# Fitting a nanobody to the surface of a cupin

The surface this nanobody covers belongs to a quercetin dioxygenase-like cupin family protein from Deinococcus. It is built mostly from strands and loops, where prolines, valines and leucines lie alongside aromatic and charged side chains.

Target sequence: MKAVVRNWKDVPAEEPAPGVTRKYVHGEQAMVAQFELGGGSVVLWHEHPHEQISVIVSGRLRFEFGSPDAPDIMEAAAGDTVVIPGGLPHRVTVLEGARVLDVFAPPREDWTLARVEATDAG

Starting nanobody sequence: QLQLVETGGGLVKPGGSLRLSCVVSGFTVSDAAMAWVRQAPGKELEWVSDISEDDKKPYYADSVKGRFTISTDNAKNTLYLQMSSLKPEDTAVYYCARFGEGDPYFASYWGQGTQVTVSS

Backbone model:
Amino acid sequence: MKAVVRNWKDVPAEEPAPGVTRKYVHGEQAMVAQFELGGGSVVLWHEHPHEQISVIVSGRLRFEFGSPDAPDIMEAAAGDTVVIPGGLPHRVTVLEGARVLDVFAPPREDWTLARVEATDAG
Amino acid sequence: QLQLVETGGGLVKPGGSLRLSCVVSGFTVSDAAMAWVRQAPGKELEWVSDISEDDKKPYYADSVKGRFTISTDNAKNTLYLQMSSLKPEDTAVYYCARFGEGDPYFASYWGQGTQVTVSS
């Protein structure tokens, strides 16, 4: 595998929902995703085995962790970094429209497999 | 095959109440995470409320807490949003939405929306 240089402007964008744009680049062990998230967007309670580090480039978000009945609640804004251990349930509410870089280790295979299937269909 | 149909919108005076209904077909309403999302004229989509499939715990945006109640009725396969103490700021098209299994980021199915107008 050779080293590559990519610019976000050249990475294909996905728009899985109105007001949400996702781009990602990955190697074998890590992924970086850039999200553009409209204010009022919500990522529902979920968990994944991938460790996540969210770097807030702009905007303001509310994170909830652990349990819906007694969540740990934190807000994050530009310059903040949020470390989410693998397997920790979390929910995110976008308070002000945001750009976020999410780092995953290992890469989100659920995203890369879906992209391959769409390309093969079409 | 999956359909979500919103009804119950209309014109109401400030302080009034409305109940929105979303009748679903193609799945059982309690088997999915369900949400209400609204869009005011010229504004971005705004999450209003959701209810999880697992423990049926409701969540509300800060702007509607204490005034709106989300609920389901499995016998009628219907999601509800009971709105009270309505304000002009609540004027919007309200959408019923379903999230996909294992996909917490994005609603997979949307209704056509129902208009709520709060005006004197």

Numbering runs sequentially along each chain and follows no antibody scheme. All structures here are computed, so every effect on binding is a prediction rather than a measurement. Each round compares a variant with the baseline, the best design so far.

## CDR3 and the nonpolar surface

Round 1. Should we expect p.Tyr105Phe to boost binding?

Result: No, predicted binding stays about the same, and the baseline keeps Tyr105.

This CDR3 tyrosine rests against the target's Val43 and Trp111. With phenylalanine the binder shifts, and the ring meets target Pro16, Val20, Phe35 and Val43, while binder Phe106 loses target Ala17 and Val20. The gains and losses may cancel.

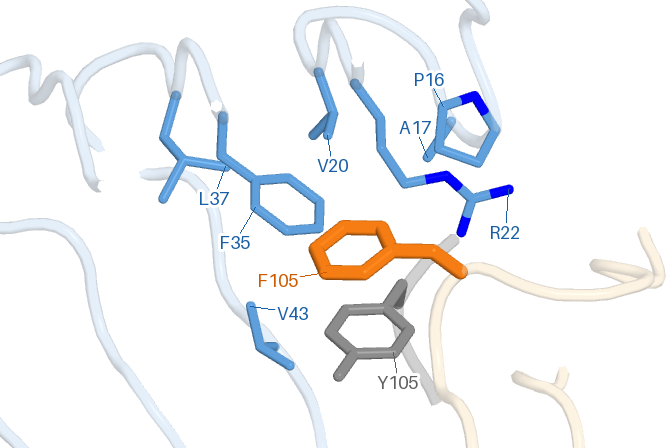
Binder p.Tyr105Phe near target Pro16, Val20, Phe35 and Val43, with the old side chain gray, the new one orange and target residues blue. The close-ups each come from a single predicted structure, whose polar contacts are dashed; the text follows the consensus of the predictions, so the two can differ.

Round 2. How would binding shift if the binder took on p.Lys57Met/p.Tyr105Asp?

Result: It would likely weaken, so the baseline stands.

Lys57, in CDR2, hydrogen-bonds to the backbone of target Pro68, which a methionine side chain cannot do. Aspartate puts a charge where binder Tyr105 meets nonpolar groups. Either could hurt, but the variant cannot be placed reliably on the target.

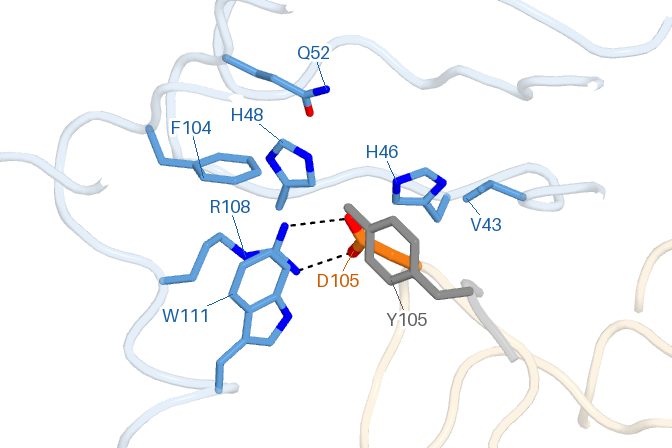
Binder p.Tyr105Asp with target Val43, His46, Arg108 and Trp111.

Round 3. Is the p.Phe99Val variant likely to gain or lose affinity?

Result: It is predicted to lose affinity, and Phe99 stays.

This CDR3 ring lies against target Leu44. Valine may be too short to reach, though there is no dependable model of its complex to confirm that.

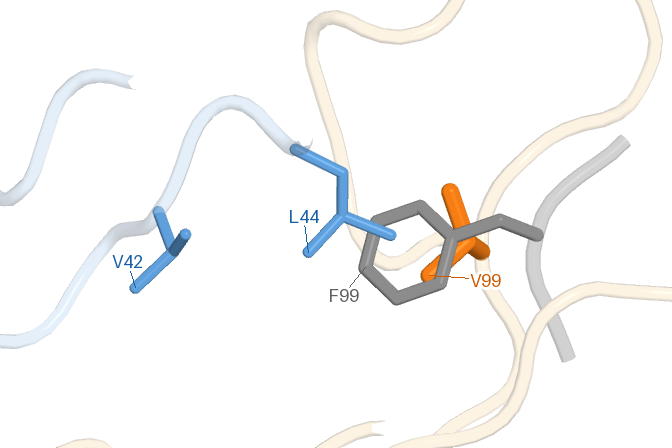
Binder p.Phe99Val with target Val42 and Leu44.

Round 4. If p.Ser108Val were built, would it beat the baseline?

Result: Most likely yes, by a wide predicted margin. It becomes the baseline.

Ser108 in CDR3 has no lasting contact, whereas valine grazes the target's Pro16, Ala17 and Pro18. A small nonpolar group plausibly suits this nonpolar loop, but so light a touch hardly explains the whole gain.

The surrounding fit may matter too. Binder Glu44 gains a hydrogen bond to the backbone of target Gly97. In the new baseline, binder Tyr105 bonds backbone to backbone with target Leu44, and binder Phe106 also reaches target Phe35, Leu37 and Val43.

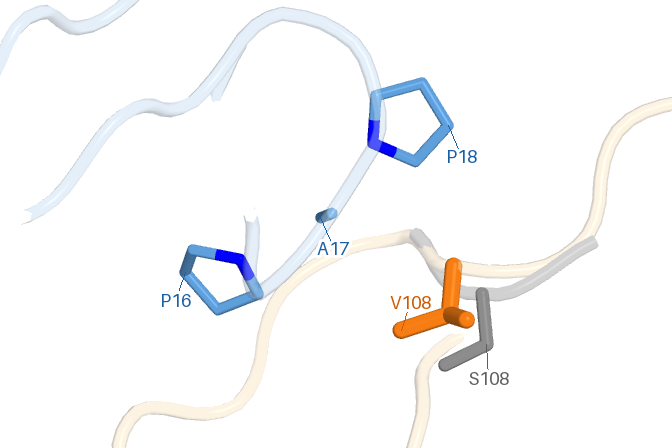
Binder p.Ser108Val near target Pro16, Ala17 and Pro18, with the old binder laid onto the new pose.

Round 5. Is p.Tyr105Ala/p.Phe106Ile deleterious to binding?

Result: Yes, severely so in the prediction. Neither change is kept.

Alanine preserves the backbone bond with target Leu44 but loses the tyrosine's contact with target His46. Isoleucine still meets the target's Pro16, Ala17, Val20 and Val43, but misses Phe35 and Leu37. Both smaller side chains give up packing, so either could be responsible.

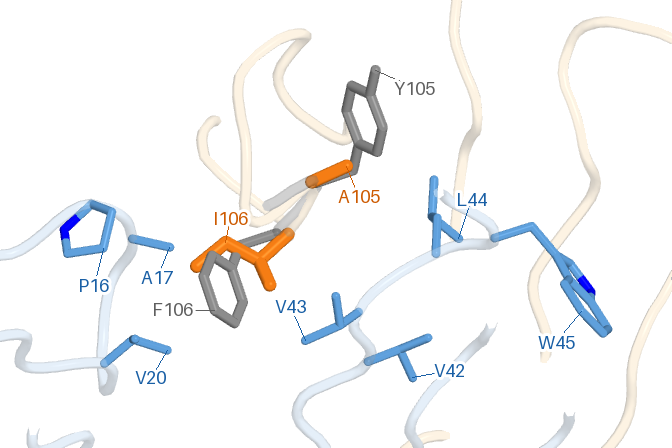
Binder p.Tyr105Ala/p.Phe106Ile with target Pro16, Val20, Val43 and Leu44.

Round 6. Is the p.Val108Tyr variant a weaker or stronger partner?

Result: Much weaker, as modelled, so Val108 remains.

Tyrosine finds no steady contact, and the binder moves. Its Asp103 gains a salt bridge to target Arg22, but its framework loses hydrogen bonds to target Gly40 and Gly97. The ring may be too bulky for the space valine occupies.

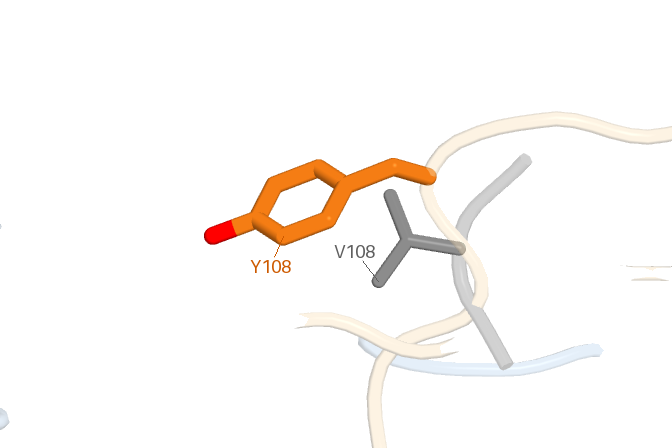
Binder p.Val108Tyr, with the old binder laid onto the new pose and no target residue near enough to draw.

## The CDR2 and CDR3 contacts

Round 7. Should we expect p.Tyr59Thr/p.Val108Phe to boost binding?

Result: No, expect a steep decline. The baseline holds.

Tyr59 in CDR2 hydrogen-bonds to target Trp45 and leans on target Arg91. The variant's placement is too uncertain to give new contacts. Crowding at binder position 108 would fit round 6, although the threonine's share is unknown.

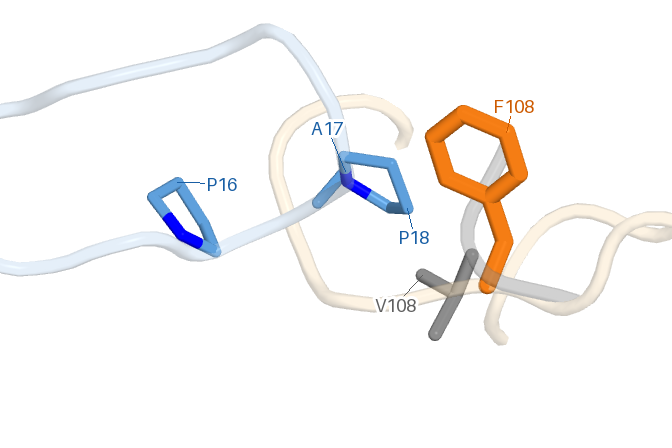
Binder p.Val108Phe near target Pro16, Ala17 and Pro18, with the variant laid onto the earlier design's pose.

Round 8. How would binding shift with p.Asp103Tyr/p.Pro104Ser?

Result: It is predicted to weaken, and both changes are dropped.

Asp103 in CDR3 forms a salt bridge with target Arg108, despite lying near the like-charged target Asp110. Tyrosine only brushes those two. Binder Pro104 nestles against target Val43 and Trp111, while serine just reaches target Pro16. Binder Phe106 also loses target Phe35. Lost charge pairing and looser packing may both contribute.

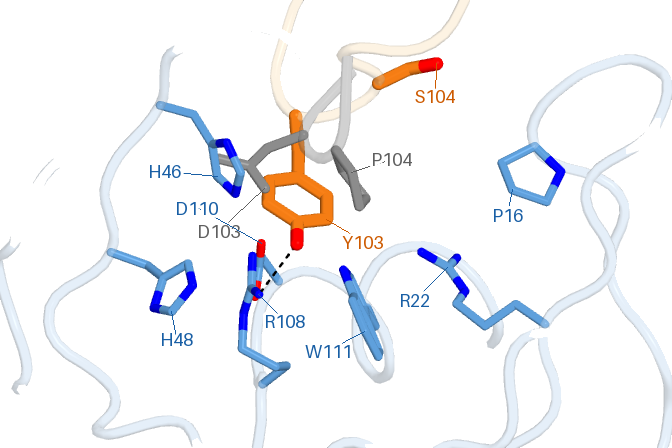
Binder p.Asp103Tyr/p.Pro104Ser with target Pro16, Arg108, Asp110 and Trp111.

Round 9. Is p.Phe106Met likely to gain or lose affinity?

Result: A large loss is predicted, so Phe106 stays.

Methionine keeps the target's Val20 and Val43 but lets go of Pro16, Ala17, Phe35 and Leu37. Binder Asp103 and Pro104 also part from target Trp111. This lone change suggests that being nonpolar is not enough here: a broad, rigid ring seems to fill the site and support the neighbouring loop.

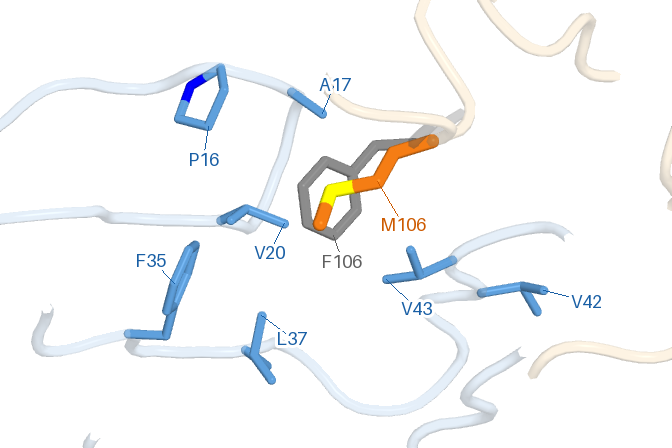
Binder p.Phe106Met with target Pro16, Val20, Phe35, Leu37 and Val43.

Round 10. If p.Asp50Ser/p.Phe106Tyr were built, would it beat the baseline?

Result: Probably not. It is predicted to fall far short and is set aside.

Serine removes the CDR2 charge that pairs with target Arg91, and tyrosine brings a hydroxyl to the nonpolar site around binder position 106. Both are plausible costs, but no trustworthy bound arrangement emerges.

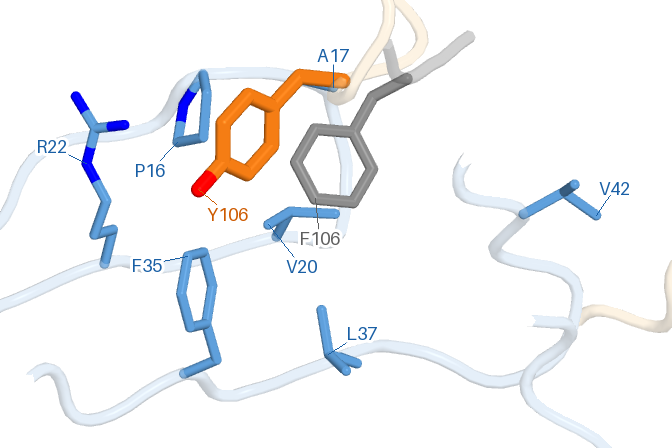
Binder p.Phe106Tyr near target Val20, Phe35 and Leu37, with the variant laid onto the earlier design's pose.

Round 11. Is p.Phe106Tyr/p.Val108Met deleterious?

Result: Yes, computed binding is far poorer. The baseline is unchanged.

Again the complex is uncertain, this time with binder Asp50 intact. That casts suspicion on the tyrosine without isolating it, since methionine could also crowd the target loop from Pro16 to Pro18.

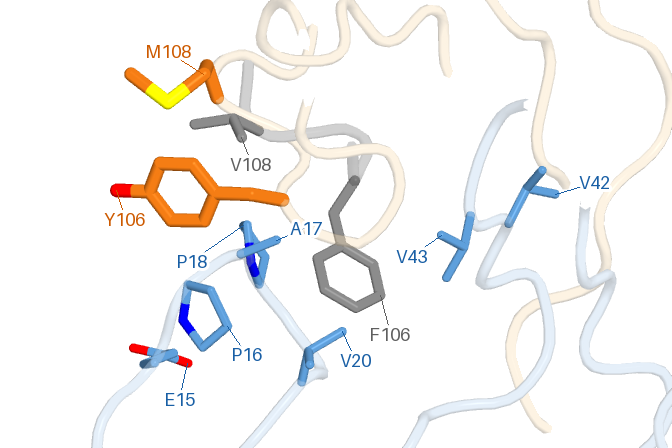
Binder p.Phe106Tyr/p.Val108Met near target Pro16, Pro18 and Val20, with the variant laid onto the earlier design's pose.

Round 12. Does p.Tyr105Ile/p.Phe106Asn make a weaker or stronger partner?

Result: A far weaker one, the prediction suggests, and it is not kept.

Isoleucine loses the hold on target Leu44 and His46, and polar asparagine leaves the phenylalanine's site for target Trp111. The binder repositions, losing framework hydrogen bonds to target Gly39, Gly40 and Gly97. The two rings together may help set its orientation.

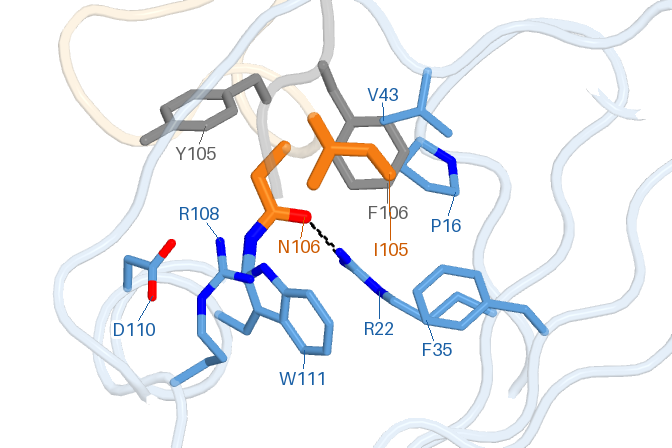
Binder p.Tyr105Ile/p.Phe106Asn near target Phe35, Val43 and Trp111, with the old binder laid onto the new pose.

## Across the CDR loops

Round 13. Should we expect p.Tyr59Pro/p.Gly102Ser to boost binding?

Result: Yes, a boost is predicted, and both changes join the baseline.

Proline gives up the hydrogen bond to target Trp45 and only skims target Arg91. Position 102 in CDR3 has no stable contact before or after. Binder Glu44 newly rests against target Glu96, but the contacts do not really explain the gain.

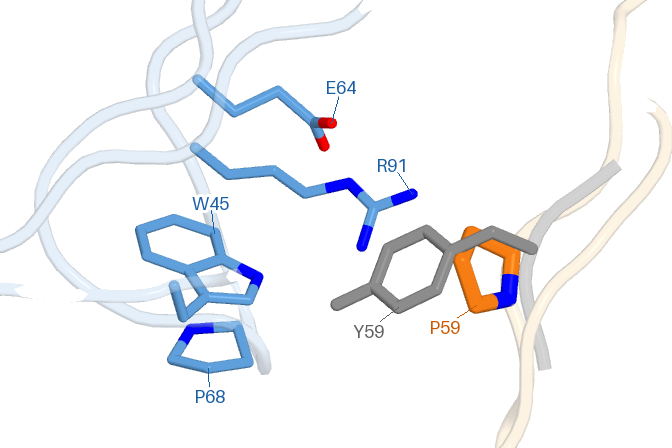
Binder p.Tyr59Pro with target Trp45, Glu64, Pro68 and Arg91.

Round 14. How would binding shift if the binder took on p.Ala32Tyr/p.Ala107Met?

Result: It is expected to strengthen, and both changes are carried forward.

Ala107 in CDR3 lightly touches the target's Ala17, Pro18 and Val42, whereas the longer methionine settles against its Ser41 and Val42. That fuller packing may help. Position 32 in CDR1 has no steady contact in either form, though an indirect contribution remains possible.

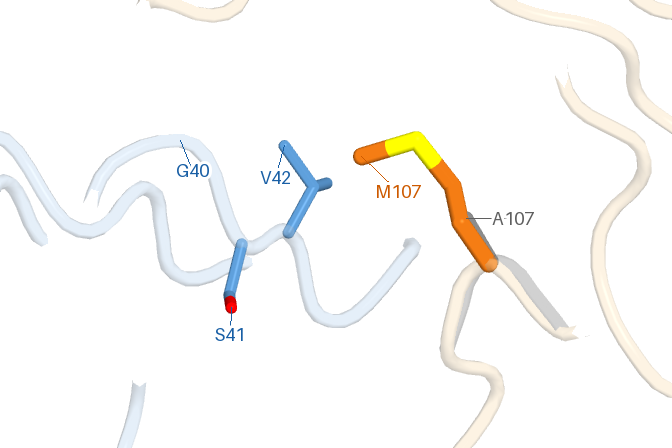
Binder p.Ala107Met with target Gly40, Ser41 and Val42.

Round 15. Is p.Asp50Arg likely to gain or lose affinity?

Result: It is predicted to lose a great deal, so Asp50 stays.

The CDR2 salt bridge to target Arg91 gives way to a longer, positively charged side chain. Repulsion or crowding is a reasonable inference, although the variant has no reliable bound structure.

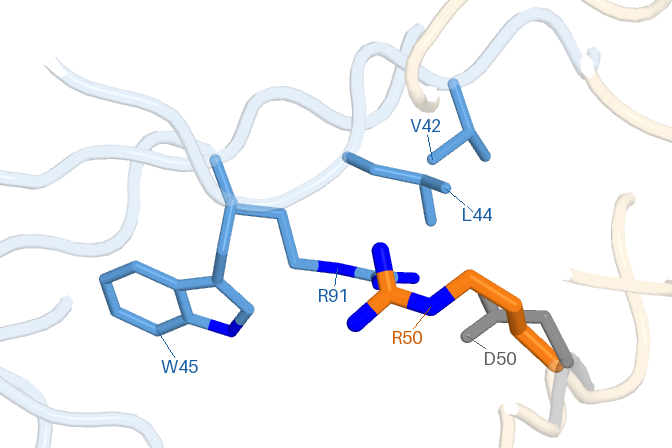
Binder p.Asp50Arg near target Leu44, Trp45 and Arg91, with the variant laid onto the earlier design's pose.

## The whole interface

The best design is the round 14 variant, which carries p.Ala32Tyr/p.Tyr59Pro/p.Gly102Ser/p.Ala107Met/p.Ser108Val. It is predicted to bind far better than the start, and its interface is modelled with confidence.

Its sequence: QLQLVETGGGLVKPGGSLRLSCVVSGFTVSDYAMAWVRQAPGKELEWVSDISEDDKKPPYADSVKGRFTISTDNAKNTLYLQMSSLKPEDTAVYYCARFGESDPYFMVYWGQGTQVTVSS

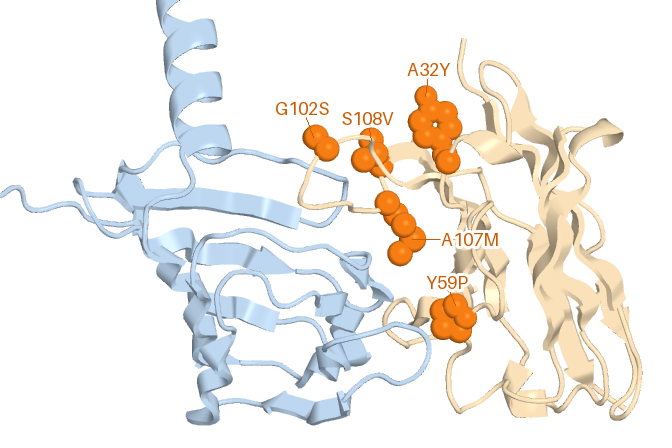
The whole final complex, with the target pale blue, the binder pale orange and side chains that differ from the start as orange spheres.

The predictions favor a closely fitted, largely nonpolar CDR3. Binder Phe106 sits among the target's Pro16, Ala17, Val20, Phe35, Leu37 and Val43, and every variant that replaces it fares far worse. Position 108 prefers compact valine to serine or tyrosine, and position 99 prefers phenylalanine to valine. A ring suits position 105, where phenylalanine matches tyrosine in the starting design. Binder Met107 with Tyr32, and Pro59 with Ser102, have support only as pairs.

Around that core, the models favor keeping binder Asp50 opposite target Arg91, and binder Asp103 and Pro104 against target Arg108 and Trp111. The framework, never varied here, also takes part: Glu44 and Leu45 hydrogen-bond to the target's backbone, Trp47 and Trp110 add packing, and Asp62 pairs with target Arg62.

The predictions argue against a positive charge at binder position 50, a large ring at 108, and a smaller, more flexible or more polar side chain at 106.